# Reshaping an antibody interface on a bacterial effector binding domain

The surface this antibody covers combines charged loops with helices and strands rich in aromatic side chains. It belongs to the target, a bacterial integron-associated effector binding protein domain-containing protein.

Target sequence: MNLYENKVIKGKKIRTNNEDFSPIAELWSEVMAEKPSGDIFAVYSNYESNYMGDYDLLVGTENWSEETSFMIESGEYLVFTVDTNNPKGVEAAWREIWSRDSELKRAYKTDFEWYHTNGNIEVYISI

Starting antibody Fv: VH: QVQLVQSGAEVKKPGSSVKVSCKASGGTFSTGSSHWVRQAPGQGLEWIGRILSKRGKTNYNQKFKGRATITADKSTSTAYMELSSLRSEDTAVYYCARLVSIRGYLRTYWGQGTLVTVSS VL: QIQLTQSPSSLSASVGDRVTITCSASSSIFFIYWYQQKPGKAPKAWIYYFGGRESGVPSRFSGSGSGTDYTLTISSLQPEDFATYYCQQLKSPPYTFGGGTKVEIK

Predicted complex (target, then binder):
């Protein structure tokens, strides 16, 4: 599946990593306390290296009033559908992606989680 | 599967220090954080602090203000917690835990606990 | 720092009863863990945030809540559920625990 249009996501952004979950937990808590409407995006960018390094995380929506924005460029992505019957479905998707890192030829440009209002969840991986 | 093995029980005099070790095996030590939690006899769980194994960042519960020091040695996959100026109320079982995060989703692993007894 | 108040501190119930344990935070959190601890053993992670069960946790256990108020529910208490249950907030350091709830079988 490919992304056919650019998406501008407005939200709150931090610099973080997978070793320190504290900033991620705080960011999601802040965003969700404002009860955003529409699809929610978690956007990973500006990677220091691979999944073991630092990166930017922005959490937001297309219709938010926040000043900070990020443009997800149209193009070709690998798309992973999350099993929403699994309460750890997003974690399971990332574990699969990480286990296949060398196979997937990841570009480490922009990756994102897309939380649709209908409840579907997808993970998009840049290549 | 991550396994955590802690150092053995210790008996200490008031005013001394104790250093408890926690060796991890079966996983990647540099991809998570090591946490220390204690439990006095008949009491609840009390969070002491944590260290990020790779980046070295620490956070401490203010209750232990300057008495607790948490370190990690990547070459031996071992975390340490040192508690100084021991008092009788520091008698407790000290647990290490590893928290491994993927995008904020956690898996947790616990050591067997180390009894530290502070008595004259 | 975020304070967690667990209620009740202890309870006594019969096999088959529905048991509810509460955890109230001093400020809004989303990231709460529940632990089960049996005497002489390390705590086991039991229910993670958003109510998901850890591997091997029976379906009679469920977590719910939002904002400052969270619950752990055992829909039909079994003899092996005799333990102390703790909540822990993982939003920000210090990662405080609730005071615990001891569940005893009548």
């Amino acid at each position: 599946m490919n992304l056919y249009e650019n998406k501008v996501i407005k939200g709150k952004k931090i610099r973080t990593n997978n070793e320190d979950f504290s900033p991620i937990a705080e960011l999601w808590s802040e965003v969700m306390a404002e009860k955003p409407s529409g699809d929610i995006f978690a956007v990973y960018s500006n990677y220091e290296s691979n999944y073991m390094g630092d990166y930017d995380l922005l959490v937001g929506t297309e219709n938010w009033s926040e000043e900070t924005s990020f443009m997800i460029e149209s193009g070709e992505y690998l798309v992973f559908t999350v099993d929403t019957n699994n309460p750890k479905g997003v974690e399971a998707a990332w574990r699969e992606i990480w286990s296949r890192d060398s196979e997937l030829k990841r570009a480490y440009k922009t990756d994102f989680e897309w939380y649709h209002t209908n409840g579907n969840i997808e993970v998009y991986i840049s290549i | 599967q991550v396994q955590l093995v802690q150092s053995g029980a210790e008996v200490k005099k008031p005013g001394s220090s104790v250093k408890v070790s926690c060796k991890a095996s079966g996983g990647t030590f540099s991809t998570g954080s090591s946490h220390w939690v204690r439990q006095a006899p008949g009491q609840g769980l009390e969070w002491i602090g944590r260290i990020l194994s790779k980046r070295g960042k620490t956070n401490y519960n203010q209750k232990f203000k300057g008495r607790a020091t948490i370190t990690a040695d990547k070459s031996t996959s071992t975390a340490y917690m040192e508690l100084s100026s021991l008092r009788s109320e520091d008698t407790a079982v000290y647990y290490c835990a590893r928290l491994v995060s993927i995008r904020g989703y956690l898996r947790t692993y616990w050591g067997q606990g180390t009894l530290v007894t502070v008595s004259s | 720092q975020i304070q967690l108040t667990q209620s009740p501190s202890s309870l006594s119930a019969s096999v088959g009863d529905r048991v509810t344990i509460t955890c109230s935070a001093s400020s809004s959190i989303f990231f709460i863990y529940w632990y089960q601890q049996k005497p002489g053993k390390a705590p086991k992670a039991w229910i993670y945030y958003f109510g998901g069960r850890e591997s091997g946790v029976p379906s009679r256990f469920s977590g719910s809540g939002s904002g400052t108020d969270y619950t752990l529910t055992i829909s039909s208490l079994q003899p092996e559920d005799f333990a102390t249950y703790y909540c822990q907030q993982l939003k920000s350091p210090p990662y405080t625990f609730g005071g615990g709830t001891k569940v005893e079988i009548k």

Every structure here is predicted, and every binding outcome is computed from those structures rather than measured. Numbering runs sequentially along each chain. Binder residues are marked heavy or light, and all others are the target's. Each trial modifies the parent, the best design so far.

## Trial 1

Problem: The replacements are heavy lysine 54 to glutamate, light phenylalanine 30 to arginine and light tyrosine 48 to isoleucine. The originals touch, respectively, Glu19, Ser29 and the backbone of Pro87 and Lys88. Is the target predicted to be held more firmly?

Solution: No, less firmly. Light Arg30 forms a salt bridge with Glu26 and heavy Glu54 reaches Met52, but light Ile48 loses contact and heavy Arg103 gives up hydrogen bonds to Asn18 and Tyr47. The losses may outweigh the gains.

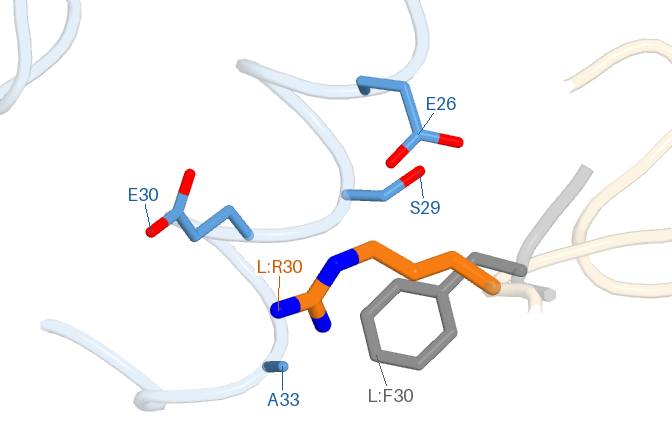
Light phenylalanine 30 (gray, overlaid on the new pose) to arginine (orange), with target Glu26, Ser29 and Glu30 (blue). In every panel, a dashed line is a polar contact in that particular model; the text goes by what most predictions agree on, which may be fewer bonds.

## Trial 2

Problem: Change heavy serine 101 to histidine, light phenylalanine 31 to arginine and light tyrosine 48 to phenylalanine. The first touches Asn18 and Phe21, the second Ala25, the third Pro87 and Lys88. Is binding lost?

Solution: Yes, predicted binding declines. Heavy His101 hydrogen-bonds to the backbone around Asn18, but light Arg31 leaves Ala25, and light Phe48 lacks the hydroxyl for backbone bonding. These light-chain losses may be responsible.

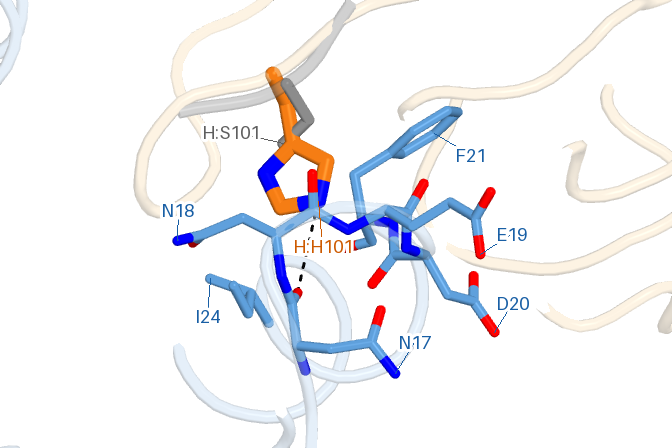
Heavy serine 101 to histidine, with target Asn17 through Phe21.

## Trial 3

Problem: Take heavy threonine 31 to asparagine, heavy leucine 52 to asparagine and heavy arginine 55 to tryptophan. The threonine meets Met52, the leucine covers Glu19 and Asp20, and the arginine pairs with Glu19 and Asp54. If built, would this variant beat the parent?

Solution: Probably not; it is predicted to fall far short. No reliable pose emerges, so new contacts are unknown. Removing packing and positive charge beside acidic loops is a plausible cause.

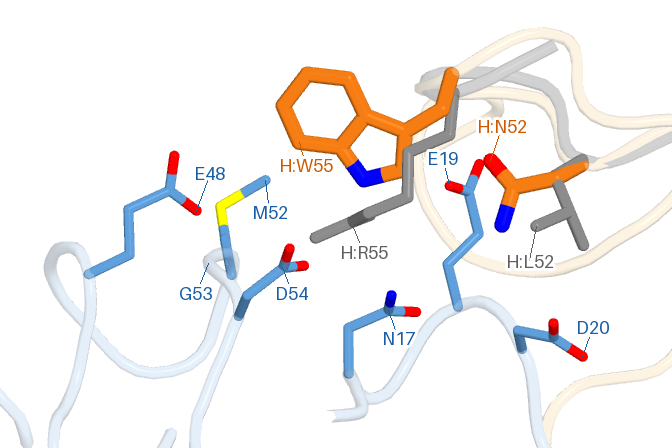
Heavy arginine 55 to tryptophan and heavy leucine 52 to asparagine, overlaid on the parent's pose near target Glu19, Asp20 and Asp54.

## Trial 4

Problem: Consider heavy lysine 54 to arginine, light phenylalanine 31 to tyrosine and light tyrosine 95 to phenylalanine. The originals contact Glu19, Ala25 and Phe21, respectively. Is this an upgrade?

Solution: No, the prediction is more of a sidegrade, and the parent stays. The same contacts persist, probably because each replacement keeps its charge or ring.

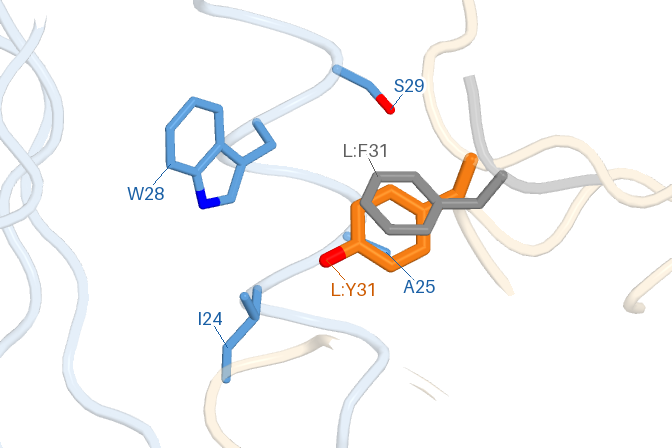
Light phenylalanine 31 to tyrosine, with target Ala25 and Trp28.

## Trial 5

Problem: Change heavy valine 100 to glutamate, heavy arginine 103 to methionine and heavy glycine 104 to serine. The valine has no lasting contact, and the glycine grazes Phe21 and Ile24. The arginine lies against Tyr44, Tyr55 and Trp94, near target Arg106. Does the modelled grip tighten?

Solution: Yes, it tightens, and this variant becomes the parent. Heavy Glu100 pairs with Arg95, heavy Met103 extends the aromatic packing to Trp98, and heavy Ser104 hydrogen-bonds to Trp28 and Tyr44. Methionine plausibly suits the aromatic pocket while avoiding charge repulsion, but no replacement can be credited alone.

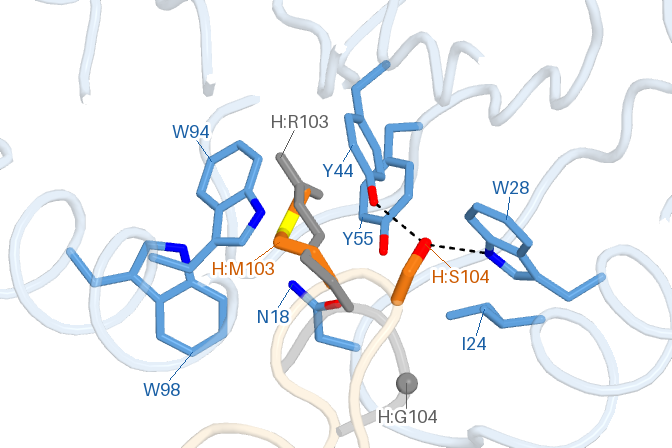
Heavy arginine 103 to methionine and heavy glycine 104 to serine, with target Trp28, Tyr44, Tyr55, Trp94 and Trp98.

## Trial 6

Problem: Take heavy serine 33 to histidine, light tyrosine 33 to aspartate and light tyrosine 49 to tryptophan. The first brushes Glu19, the second brushes Phe21, and the third rests against Phe21. Does binding suffer?

Solution: Yes, predicted binding drops sharply. Light Trp49 adds Ala25 and Trp28, but light Asp33 makes no stable contact and heavy Ser101 leaves Phe21. The contacts hardly explain so large a drop; a carboxylate near hydrophobic Phe21 might contribute.

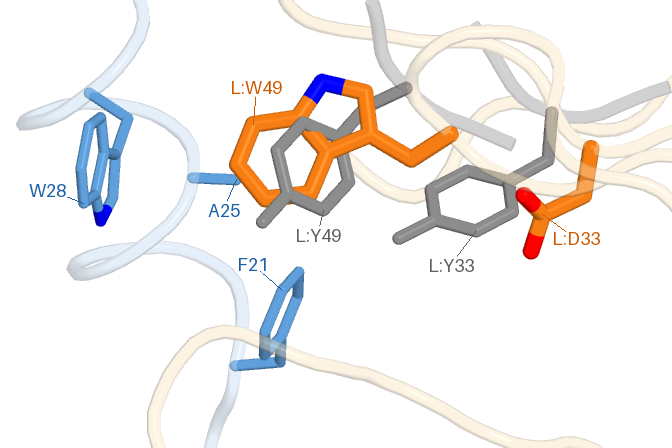
Light tyrosine 49 to tryptophan and light tyrosine 33 to aspartate, with target Phe21, Ala25 and Trp28.

## Trial 7

Problem: The replacements are heavy arginine 55 to lysine, heavy arginine 107 to aspartate and light tyrosine 49 to valine. The first pairs with Glu19 and Asp54, the second pairs with Glu91 beside Lys88, and the third touches Phe21. Would this variant outbind the parent?

Solution: Probably not; it is expected to fall short. Heavy Asp107 bridges to Lys88 and Arg95, but heavy Lys55 forms no salt bridge, light Val49 misses Phe21, and heavy Thr31 and heavy Gly32 release Asn18. Together these losses probably dominate.

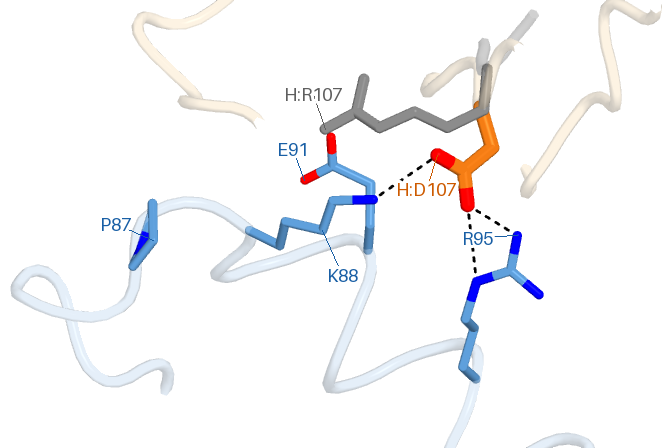
Heavy arginine 107 to aspartate, with target Lys88, Glu91 and Arg95.

## Trial 8

Problem: Consider heavy serine 33 to arginine, heavy serine 101 to leucine and heavy methionine 103 to threonine. The first skims Glu19, the second touches Asn18 and Phe21, and the third occupies the aromatic pocket. Is this an upgrade?

Solution: No, it is a large predicted downgrade, without a dependable pose. Arginine and leucine may crowd the target loop, while threonine may underfill the pocket.

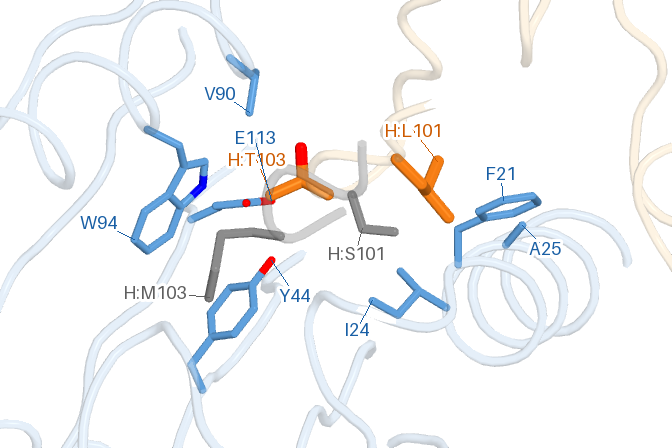
Heavy methionine 103 to threonine and heavy serine 101 to leucine, with target Phe21, Tyr44 and Trp94.

## Trial 9

Problem: Change heavy threonine 31 to aspartate, heavy glycine 32 to alanine and heavy leucine 106 to aspartate. The threonine touches Asn18 and Met52, the glycine bonds backbone to backbone with Asn18, and the leucine meets Phe21. Do you expect a firmer hold?

Solution: The computed hold is far weaker, and the binder's placement is uncertain. Exchanging hydrophobic packing on Phe21 for a charge is one suspect, and disturbing the fit at Asn18 is another.

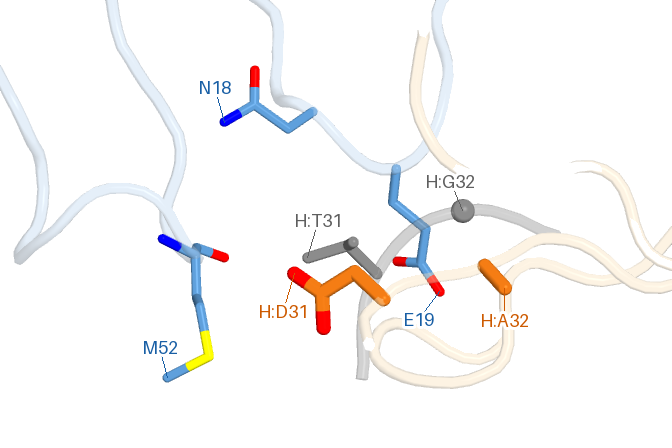
Heavy threonine 31 to aspartate and heavy glycine 32 to alanine, with target Asn18, Glu19 and Met52.

## Trial 10

Problem: Take heavy tyrosine 105 to arginine, light tyrosine 48 to threonine and light leucine 90 to tyrosine. The first lies along Val90 and Glu91 and hydrogen-bonds to Tyr115. The second now only grazes Pro87, and the third's backbone bonds to Ser22. Is binding lost?

Solution: No, predicted binding is roughly preserved, and the parent stays. Heavy Arg105 keeps the packing and hydrogen bond, presumably through its long stem and polar tip. Light Tyr90 retains Ser22, and light Thr48 has little contact to lose.

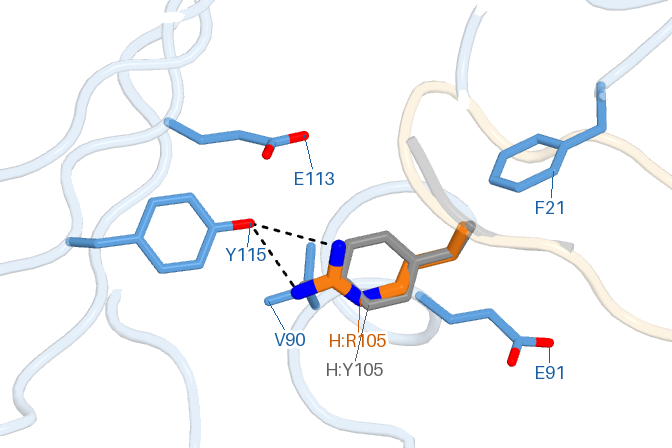
Heavy tyrosine 105 to arginine, with target Val90, Glu91 and Tyr115.

## Trial 11

Problem: Consider heavy tyrosine 105 to leucine, light phenylalanine 30 to serine and light serine 55 to glutamine. The first contacts Val90, Glu91 and Tyr115, the second Glu26 and Ser29, the third Lys88. Once made, would this beat the parent?

Solution: Probably not; its modelled binding falls short. Light Gln55 adds Pro87, but light Ser30 loses Ser29, and heavy Leu105 keeps its packing without bonding to Tyr115. Either loss could matter.

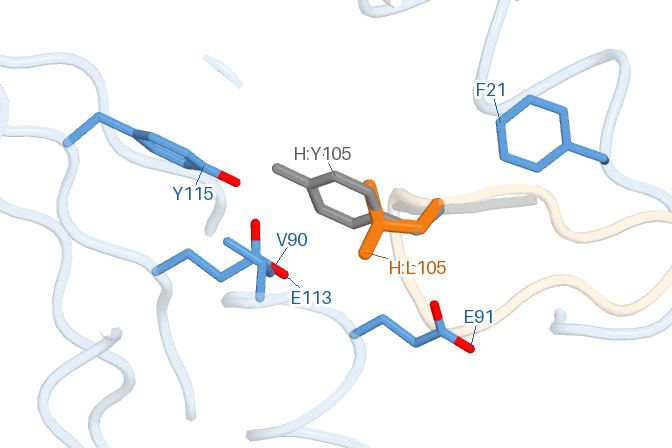
Heavy tyrosine 105 to leucine, with target Val90, Glu91 and Tyr115.

## Trial 12

Problem: Change heavy arginine 55 to serine, heavy serine 104 to arginine and light serine 55 to tyrosine. The first pairs with Glu19 and Asp54, the second bonds to Trp28 and Tyr44, and the third touches Lys88. Is this an upgrade?

Solution: No, it is a predicted downgrade. Heavy Ser55 trades salt bridges for hydrogen bonding to Glu19, and light Tyr55 keeps Lys88. Heavy Arg104 touches Trp28 but loses the hydrogen bonds, suggesting it is too large for this site.

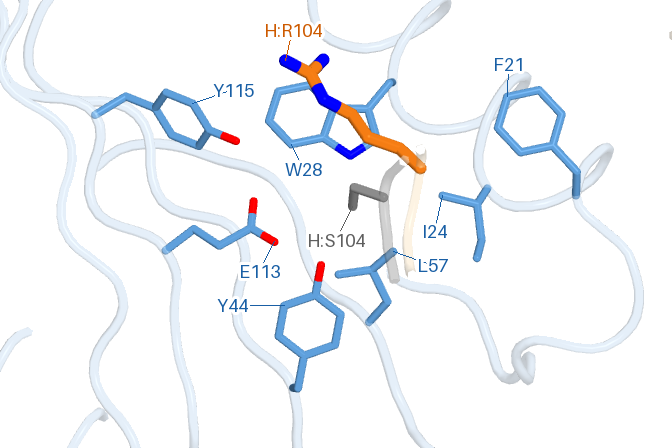
Heavy serine 104 to arginine, with target Trp28 and Tyr44.

## Trial 13

Problem: Take heavy lysine 54 to arginine, heavy arginine 55 to serine and heavy isoleucine 102 to valine. The first contacts Glu19 and Met52, the second Glu19 and Asp54, the third Glu91, Trp94, Arg95 and Trp98. Is the target held more firmly?

Solution: No, about as firmly in the prediction, so the parent stays. Heavy Val102 reaches the same helix residues, and heavy Arg54 adds packing on Met52. The salt bridges from heavy position 55 seem dispensable here, although the neighboring arginine may compensate.

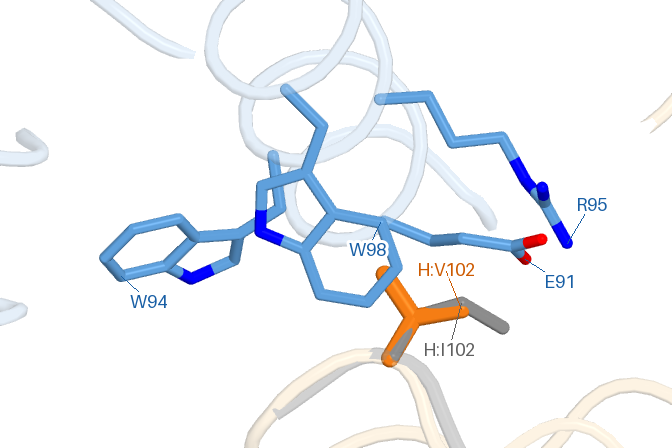
Heavy isoleucine 102 to valine, with target Glu91, Trp94, Arg95 and Trp98.

## Trial 14

Problem: The replacements are heavy serine 101 to threonine, heavy isoleucine 102 to valine and heavy arginine 107 to serine. The first touches Asn18 and Phe21, the second lies on the Trp94 helix, and the third pairs with Glu91 beside Lys88. Is binding lost?

Solution: No, predicted binding is gained, and these replacements are kept. Heavy Thr101 hydrogen-bonds to the Phe21 backbone, heavy Val102 preserves the packing, and heavy Ser107 bonds to Glu91. The backbone of heavy Leu106 now bonds to Lys88. New hydrogen bonds and less repulsion near Lys88 may both help.

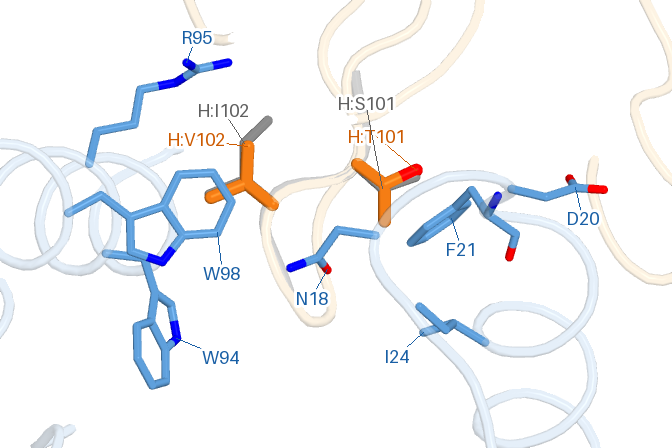
Heavy isoleucine 102 to valine and heavy serine 101 to threonine, with target Asn18, Phe21, Trp94 and Trp98.

## What the target wants

The best design comes from trial 14 and also carries the replacements of trial 5. Its predicted binding is far better than the start's, with a confidently modelled interface.

Final sequence: VH: QVQLVQSGAEVKKPGSSVKVSCKASGGTFSTGSSHWVRQAPGQGLEWIGRILSKRGKTNYNQKFKGRATITADKSTSTAYMELSSLRSEDTAVYYCARLETVMSYLSTYWGQGTLVTVSS VL: QIQLTQSPSSLSASVGDRVTITCSASSSIFFIYWYQQKPGKAPKAWIYYFGGRESGVPSRFSGSGSGTDYTLTISSLQPEDFATYYCQQLKSPPYTFGGGTKVEIK

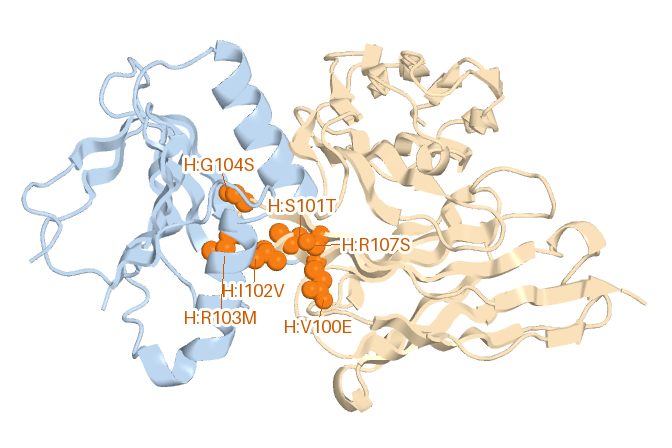
The final complex, with the target pale blue, the binder pale orange and side chains differing from the start as orange spheres.

Every retained replacement lies in the heavy chain's third hypervariable loop, though none is tested alone. There the predictions favor an acid at 100 facing target Arg95, a small hydroxyl side chain at 101, a branched hydrophobe at 102 and methionine at 103 in the aromatic pocket. They also favor serine at heavy 104 and 107, a side chain at heavy 105 that can hydrogen-bond to Tyr115, and leucine at heavy 106 against Phe21.

Around that core, they favor keeping heavy Thr31 and heavy Gly32 against Asn18, positive charge near Glu19 and Asp20, and light-chain aromatics along the helix from Phe21 to Ser29. They argue against acids beside Phe21, bulky residues at heavy 33, 101 or 104, and a short side chain at heavy 103.